Researcher: The target is a fungal methylated-DNA--protein-cysteine methyltransferase, with this sequence: MHDPQRVYTHLLCIPAGAVTSYAILARQLSSSPRAVGGALRKNPYAPKVPCHRVIAANGFVGGFMGDWQKAPSGINQSKKLDLLKAEGVDFTPEGKLIEKEHVWFKGPWKR

The starting design is a 63-residue minibinder: MEEIVREAAEYFDDEEDIVEDLIFTIEETLAFGGGLSPERRRELRRLLREGRRLLREYRRENQ

In silico complex, binder last:
């Protein structure tokens, strides 16, 4: 398993107004979406280290196709949505990404 | 599952990455999702099995 700090340093490469996927980030770290997801949940530096900028590859901000919209952890999902909205990234009421041009961050991861 | 992957492939070039990401998302939803109907849980489990099969196929082809 990779050191969570490597996850956090890579997150700092993602600019406001952009998002990436669990799989893209995991590929950069030679890791898995599960390991990445674990590090993101434990991030003590949020929102300075922007774990909220990682969403599912199918564009949903939380849960599979929005299954978590009103779940008990909705406080965390609501905060994630608020942060992304403030950065200019919008979602449908179902939690699907709306803005698609240049919003997907795929690199560079070293700058 | 293949249809979901194809839609995401409009934005990503690597279908293996897409499937791995979606498998993770389904796993999290089943583990932590509240209020899922029994029908939705069965659908998610079916999709999870399909995703795992596809991932294995993609990895074999990409070896």
């Amino acid at each position: 398993m990779h050191d969570p700090q490597r996850v956090y340093t890579h997150l700092l490469c993602i600019p406001a107004g952009a998002v990436t996927s669990y799989a893209i980030l995991a590929r950069q770290l030679s890791s898995s979406p599960r390991a990445v997801g674990g590090a993101l949940r434990k991030n003590p530096y949020a929102p300075k280290v922007p774990c909220h900028r990682v969403i599912a590859a199918n564009g949903f901000v939380g849960g599979f196709m929005g299954d978590w919209q009103k779940a008990p952890s909705g406080i965390n999902q609501s905060k994630k949505l608020d942060l992304l909205k403030a950065e200019g990234v919008d979602f449908t009421p179902e939690g699907k990404l709306i803005e698609k041009e240049h919003v997907w961050f795929k690199g560079p991861w070293k700058r | 599952m293949e249809e979901i992957v194809r839609e995401a492939a409009e934005y990503f070039d690597d279908e293996e990455d897409i499937v791995e990401d979606l498998i993770f998302t389904i796993e999290e939803t089943l583990a932590f999702g509240g209020g899922l109907s029994p029908e939705r849980r069965r659908e998610l489990r079916r999709l999870l099995r399909e995703g795992r099969r596809l991932l294995r196929e993609y990895r074999r082809e990409n070896q």

Where does it sit?

Modeller: The structures are computed, and every verdict on binding is a prediction from a modelled interface, with nothing measured. The binder's second helix lies across target helices bearing Tyr22, Ala23, Arg27, Pro33, Arg34 and Arg41, and loops bearing Ala56, Ala57, Asn58, Phe64 and Asp67. Its first helix and the following loop reach target Trp104, while its third helix meets target Phe64 and Asp67. Each candidate is compared with the incumbent, the best design so far.

Researcher: Take Glu20→Tyr/Leu22→Lys. In the binder's second helix, Glu20 rests on target Pro33 and Leu22 on target Asn58.

Modeller: The pair is predicted to destabilize the complex severely. No reliable pose emerges, so the new contacts are unknown. A bulky ring or a partly buried charge might be responsible, but their effects cannot be separated.

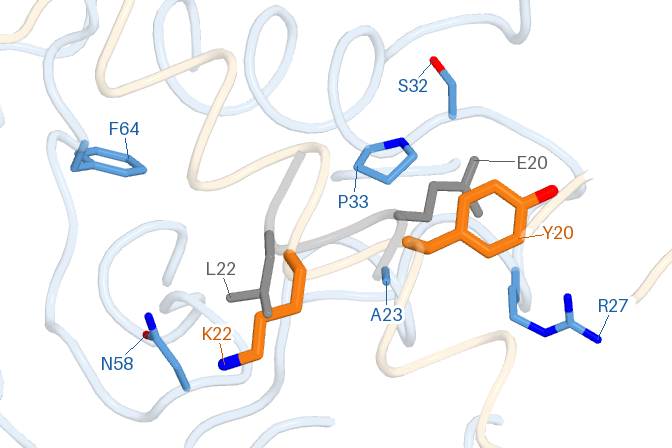
Glu20→Tyr/Leu22→Lys near target Pro33 and Asn58, with old side chains gray, new ones orange and target residues blue. These views use one predicted model apiece and draw its polar contacts as dashes; the text follows the consensus of the predictions, so the two can differ.

Researcher: What about Phe32→Tyr? That ring, late in the second helix, lies against target Trp68.

Modeller: Computed binding is essentially unchanged. The tyrosine meets target Ser73 instead, and binder Thr29 loses its packing on target Phe64. This edge of the site seems to tolerate an added hydroxyl.

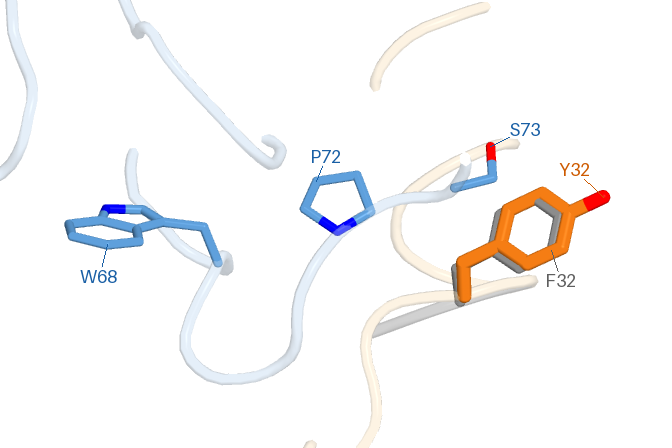
Phe32→Tyr with target Trp68, Pro72 and Ser73.

Researcher: And Tyr11→Ile? In the first helix, Tyr11 packs against target Trp104 and forms a backbone hydrogen bond with target Lys106.

Modeller: It is predicted to be neutral. Isoleucine keeps both interactions, suggesting that an aliphatic side chain can cover the tryptophan adequately. Elsewhere, binder Arg40 gains a hydrogen bond to the backbone of target Phe64, while binder Asp17, Thr29 and Phe32 lose some packing.

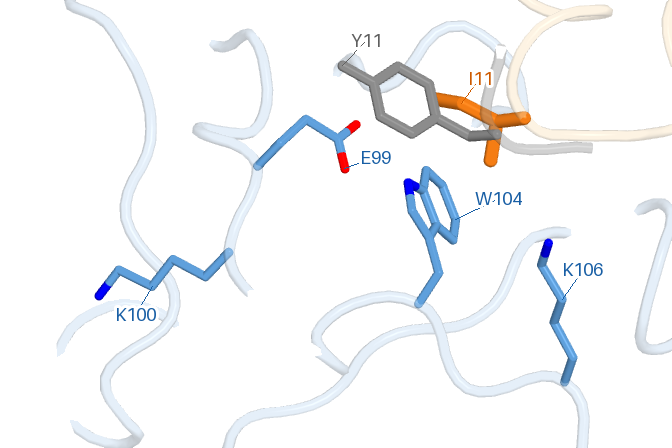
Tyr11→Ile with target Glu99, Trp104 and Lys106.

Researcher: Consider Thr29→Ser. This second-helix threonine hydrogen-bonds to the backbone of target Phe64 and packs against both that residue and target Asp67.

Modeller: The prediction is level with the incumbent. Serine keeps the hydrogen bond and the Asp67 contact but loses the packing on Phe64, which binder Leu22 now touches. The threonine's methyl group appears dispensable.

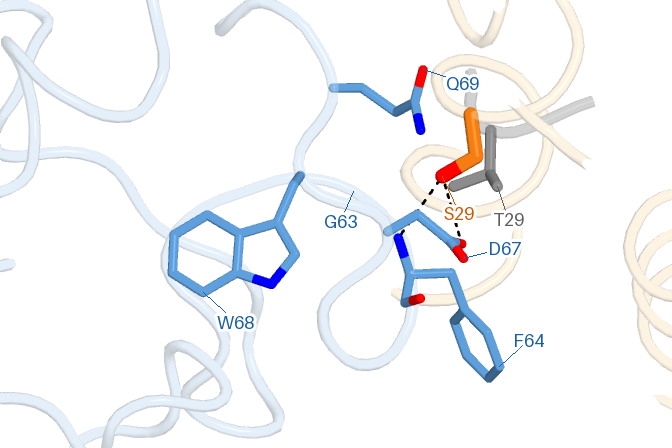
Thr29→Ser with target Phe64, Asp67 and Trp68.

Researcher: How does Phe24→Met/Glu28→Ala fare? In the second helix, Phe24 sits among target Tyr22, Pro33, Arg34 and Gly37, and Glu28 forms a salt bridge with target Arg41.

Modeller: Computed binding goes down, and the complex cannot be modelled with confidence. The candidate gives up both a rigid ring and a complementary charge, and either loss could explain the result.

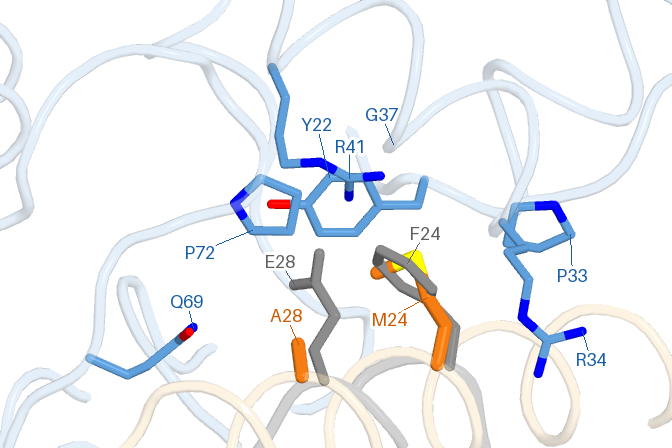
Phe24→Met/Glu28→Ala with target Tyr22, Pro33, Arg34, Gly37 and Arg41.

Researcher: What does Asp17→Thr do? Near the start of the second helix, Asp17 leans on target Arg27 and forms a salt bridge with it.

Modeller: The calculation shows no real preference. Threonine packs against target Ala23 and Ile24, while binder Glu20 leaves target Pro33 and takes over the bridge to Arg27. That handover may offset the lost charge. The starting design remains the incumbent.

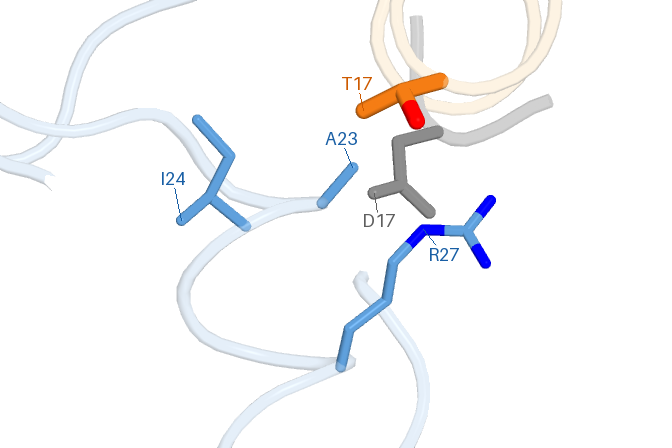
Asp17→Thr with target Ala23, Ile24 and Arg27.

Researcher: Take Phe12→Asn/Ile18→Trp. Phe12, in the loop after the first helix, touches target Ser21, Ile24, Ala57 and Trp104. Ile18, in the second helix, has no lasting target contact.

Modeller: This candidate is disfavored by the calculation, and its placement is uncertain. Asparagine may suit that largely nonpolar patch poorly, or the tryptophan may crowd the binder's fold.

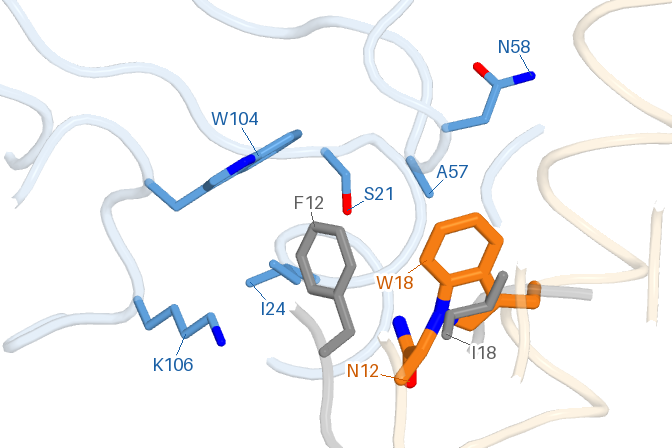
Phe12→Asn/Ile18→Trp with target Ser21, Ile24, Ala57 and Trp104.

Researcher: And Thr29→Ser/Leu36→Ile? Thr29 contacts target Phe64 and Asp67 as before, and Leu36, in the loop before the third helix, also rests on Asp67.

Modeller: Together they are predicted to be neutral. Serine again keeps the hydrogen bond, and isoleucine still reaches Asp67. Binder Phe32 shifts from target Trp68 to Arg41, and binder Thr25 picks up target Tyr22. Both substitutions are conservative, which probably explains the tolerance.

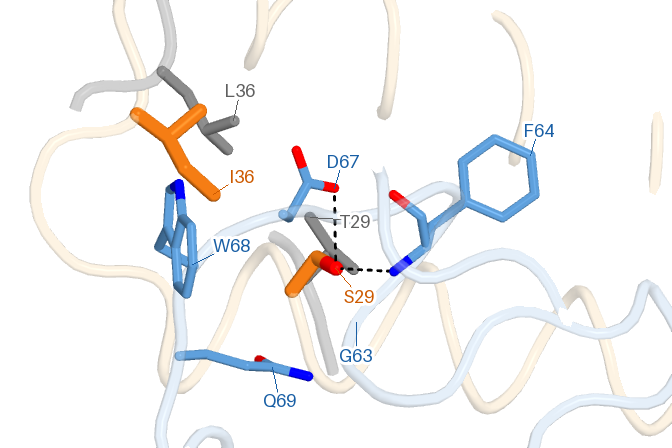
Thr29→Ser/Leu36→Ile with target Phe64, Asp67 and Trp68.

Researcher: What about Leu22→Asn, replacing the leucine that lies against target Asn58?

Modeller: Computed binding holds steady. The asparagine touches target Phe64 instead, and binder Thr25 gains target Gly63 as binder Thr29 loses its packing on Phe64. Apparently this position can take a small, uncharged polar group.

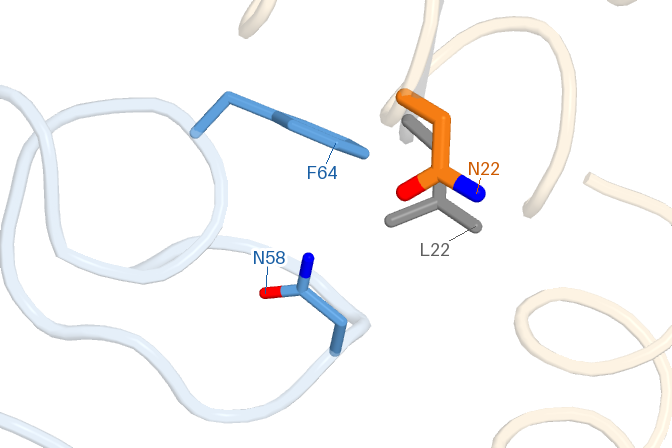
Leu22→Asn with target Asn58 and Phe64.

Researcher: Consider Phe24→Arg, at the ring enclosed by target Tyr22, Pro33, Arg34 and Gly37.

Modeller: It is predicted to be strongly deleterious, with no trustworthy pose. Here a single substitution accounts for the result. A flat ring probably fits well over the exposed glycine, whereas arginine is flexible and brings positive charge close to target Arg34. Loss of the ring may also have contributed in the methionine candidate.

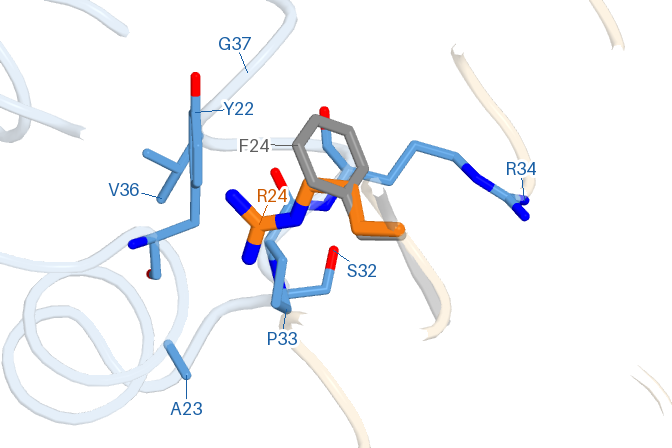
Phe24→Arg, laid onto the earlier design's pose, with target Tyr22, Pro33, Arg34 and Gly37.

Researcher: How does Phe12→Val/Asp17→Leu fare? Phe12 covers target Ser21, Ile24, Ala57 and Trp104, and Asp17 pairs with target Arg27.

Modeller: It comes out ahead in the prediction and becomes the incumbent. Valine packs on target Ala23 and Ile24, and leucine on Arg27 and Pro33. Binder Ala8 now reaches target Ala57 and binder Asp21 reaches Pro33, although binder Tyr11 loses its hydrogen bond to target Lys106 and binder Phe24 leaves Pro33. A snugger nonpolar fit, including against the arginine's hydrocarbon stem, may outweigh the lost salt bridge. Neither substitution can be credited alone.

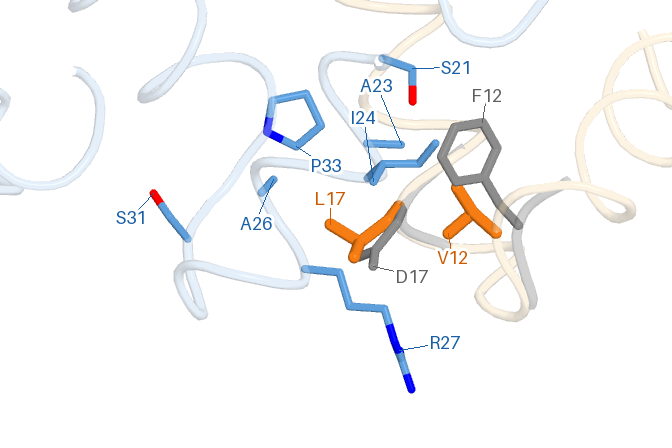
Phe12→Val/Asp17→Leu, with the old binder laid onto the new pose, beside target Ala23, Ile24, Arg27 and Pro33.

Researcher: What does Thr25→Gln do in that design? Midway along the second helix, Thr25 touches target Ala56, Gly63 and Phe64.

Modeller: It makes no clear difference to computed binding, so it is not kept. The longer glutamine reaches target Tyr22 and retains Ala56 and Phe64, but gives up Gly63, perhaps an even trade. Binder Glu7 also gains a salt bridge with target Lys96.

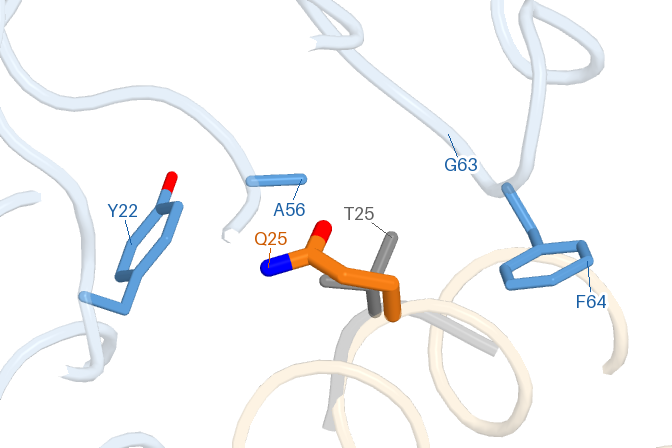
Thr25→Gln with target Tyr22, Ala56, Gly63 and Phe64.

Researcher: Take Tyr11→Ile/Phe32→Tyr. In the incumbent, Tyr11 hydrogen-bonds to target Glu99 and packs on target Trp104, while Phe32 only grazes target Trp68.

Modeller: The pair is predicted to stabilize the complex, and both are carried forward. Ile11 stays on Trp104, gives up Glu99 and restores the backbone hydrogen bond to target Lys106. Tyr32 just brushes target Ala71. The restored bond could help, but each substitution was neutral alone in the starting design, so the gain may depend on their combination or on the new background.

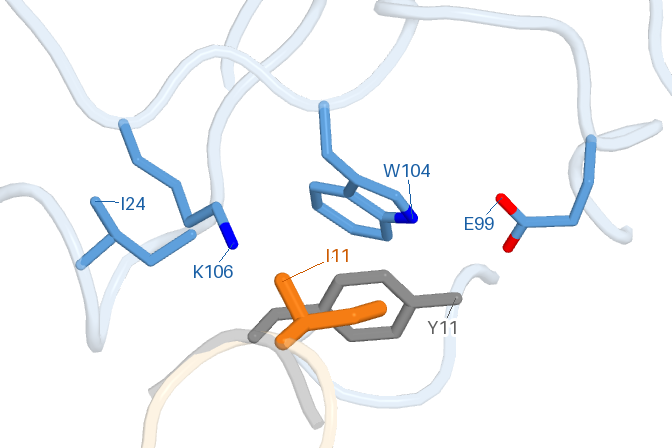
Tyr11→Ile with target Ile24, Glu99, Trp104 and Lys106.

Researcher: And Asp14→Gln? This aspartate, in the loop before the second helix, is now only in marginal contact with target Arg27.

Modeller: The candidate comes out behind in the prediction. Glutamine packs on Arg27, and binder Ile11 and Val12 gain some packing. However, Ile11 loses its hydrogen bond to target Lys106, binder Ile26 leaves target Phe64, and binder Glu28 loses its bridge to target Arg41. The aspartate may help shape the loop or supply useful negative charge near the arginine.

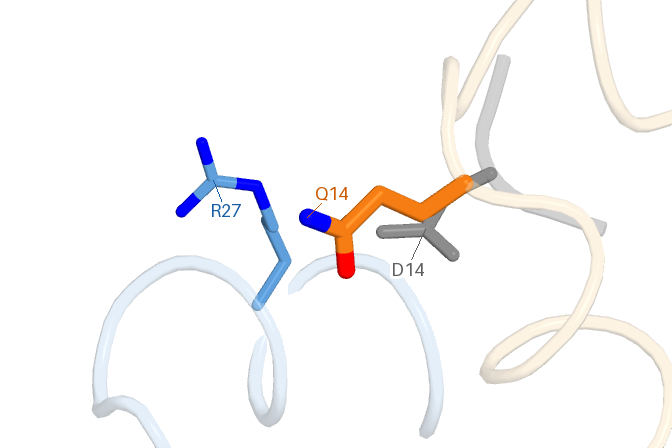
Asp14→Gln with target Arg27.

Researcher: What about Ile4→Leu/Leu47→Val? Ile4, in the first helix, lightly touches target Asn58 and Phe64. Leu47, in the third, packs against Phe64.

Modeller: Computed binding goes down, so the incumbent stays. Both new side chains touch Phe64, and the contacts do not explain the drop. Altered packing between the binder's helices is one possibility.

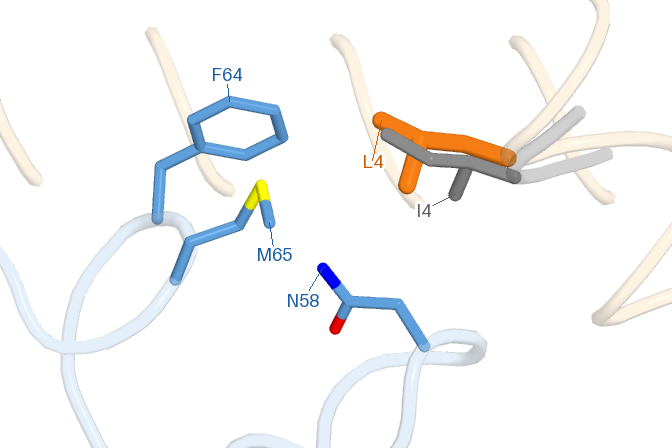
Ile4→Leu with target Asn58, Phe64 and Met65.

Researcher: Consider Thr25→Gln in the present incumbent, where the threonine rests on target Ala56 and Phe64.

Modeller: This time it is favored by the calculation and joins the incumbent. Glutamine keeps Ala56 and trades Phe64 for target Tyr22. Its reach toward that ring may help, but it also reached Tyr22 when it was neutral. The predicted benefit seems to depend on the background, which now includes binder Ile11 and Tyr32.

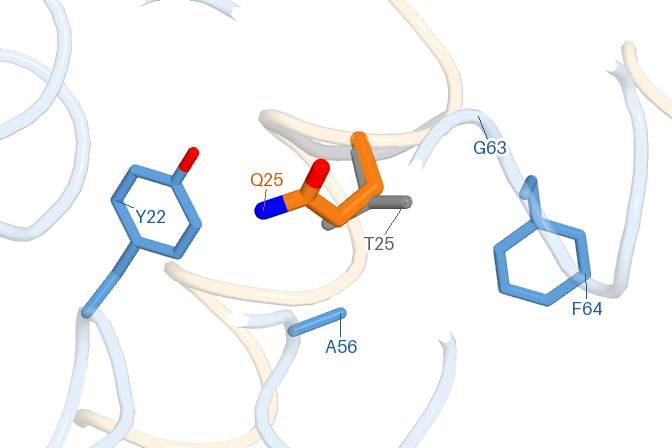
Thr25→Gln with target Tyr22, Ala56, Gly63 and Phe64.

Researcher: How does Glu20→Leu/Gly33→Thr fare? Glu20 lies on target Pro33, and Gly33, in the loop after the second helix, has no persistent target contact.

Modeller: The pair is predicted to be neutral and is not adopted. Leucine keeps the Pro33 contact, and threonine adds target Lys70 and Ala71. Extra contact at this rim may be worth little, or the two effects may cancel.

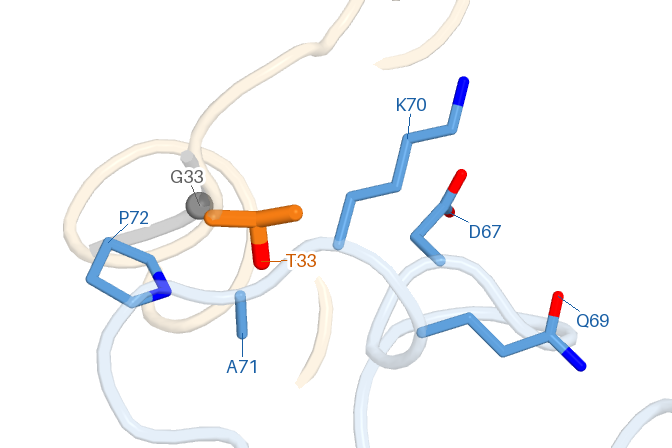
Gly33→Thr with target Lys70, Ala71 and Pro72.

Researcher: What does Ala8→Phe/Leu36→Tyr do? Ala8, in the first helix, skims target Ala57, and Leu36 rests on target Asp67.

Modeller: It is predicted to be deleterious. Phe8 packs on target Ala57 and Asn58, and Tyr36 on Asp67 and Lys70, but binder Ile11 loses its hydrogen bond to target Lys106. Either larger ring could be nudging the binder out of position.

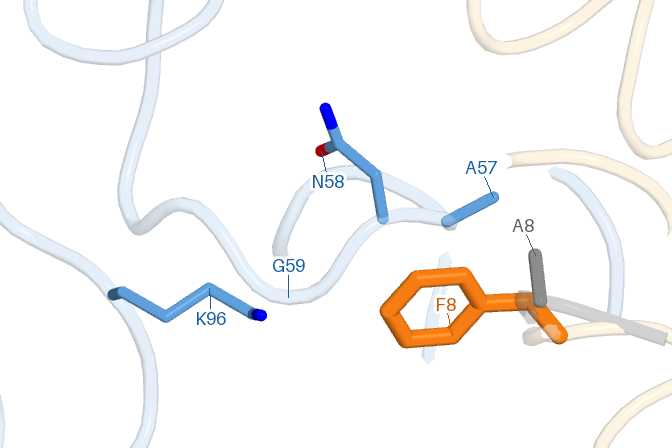
Ala8→Phe with target Ala57, Asn58, Gly59 and Lys96.

Researcher: Which design is best overall?

Modeller: The one carrying Tyr11→Ile/Phe12→Val/Asp17→Leu/Thr25→Gln/Phe32→Tyr. It comes out far ahead of the start in the prediction, with a confidently modelled interface.

Its sequence is: MEEIVREAAEIVDDEELIVEDLIFQIEETLAYGGGLSPERRRELRRLLREGRRLLREYRRENQ

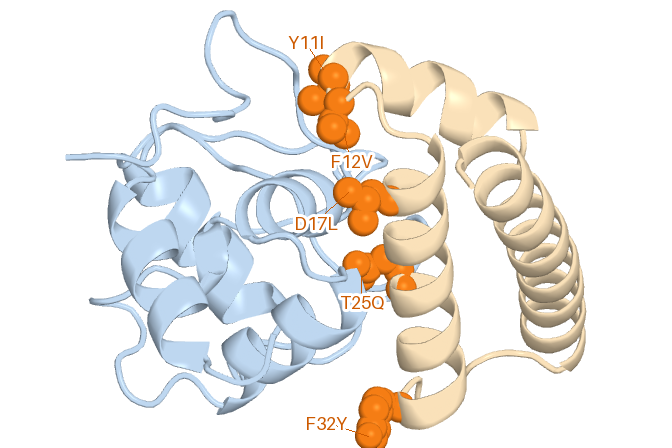
The whole final complex, with the target pale blue, the binder pale orange and side chains that differ from the start as orange spheres.

Researcher: So what does this target want from a binder?

Modeller: The predictions favor an aromatic ring at binder position 24, against target Tyr22, Arg34 and Gly37. They also favor aliphatic side chains at 11, 12 and 17, covering target Trp104, Ile24 and the patch from Ala23 to Pro33, although those gains came in pairs. With these and Tyr32 in place, glutamine is preferred at 25, beside target Tyr22 and Ala56.

The modelled interface also rests on binder Asp21, which hydrogen-bonds to the backbone of target Tyr22, Ala23 and Ala57, and on binder Glu27 and Glu28, which pair with target Arg34 and Arg41. Binder Leu22, Ile26, Leu44 and Leu47 surround target Phe64, and binder Arg40 pairs with target Asp67. Of these, only Leu22 was varied alone, and it tolerates asparagine. Position 29 accepts threonine or serine, both able to hydrogen-bond to the Phe64 backbone.

The calculation argues against arginine at 24 and glutamine in place of Asp14. It also disfavors the paired substitutions that put tyrosine at 20 with lysine at 22, methionine at 24 with alanine at 28, asparagine at 12 with tryptophan at 18, leucine at 4 with valine at 47, or large rings at 8 and 36. Touching more of the target does not by itself raise computed binding.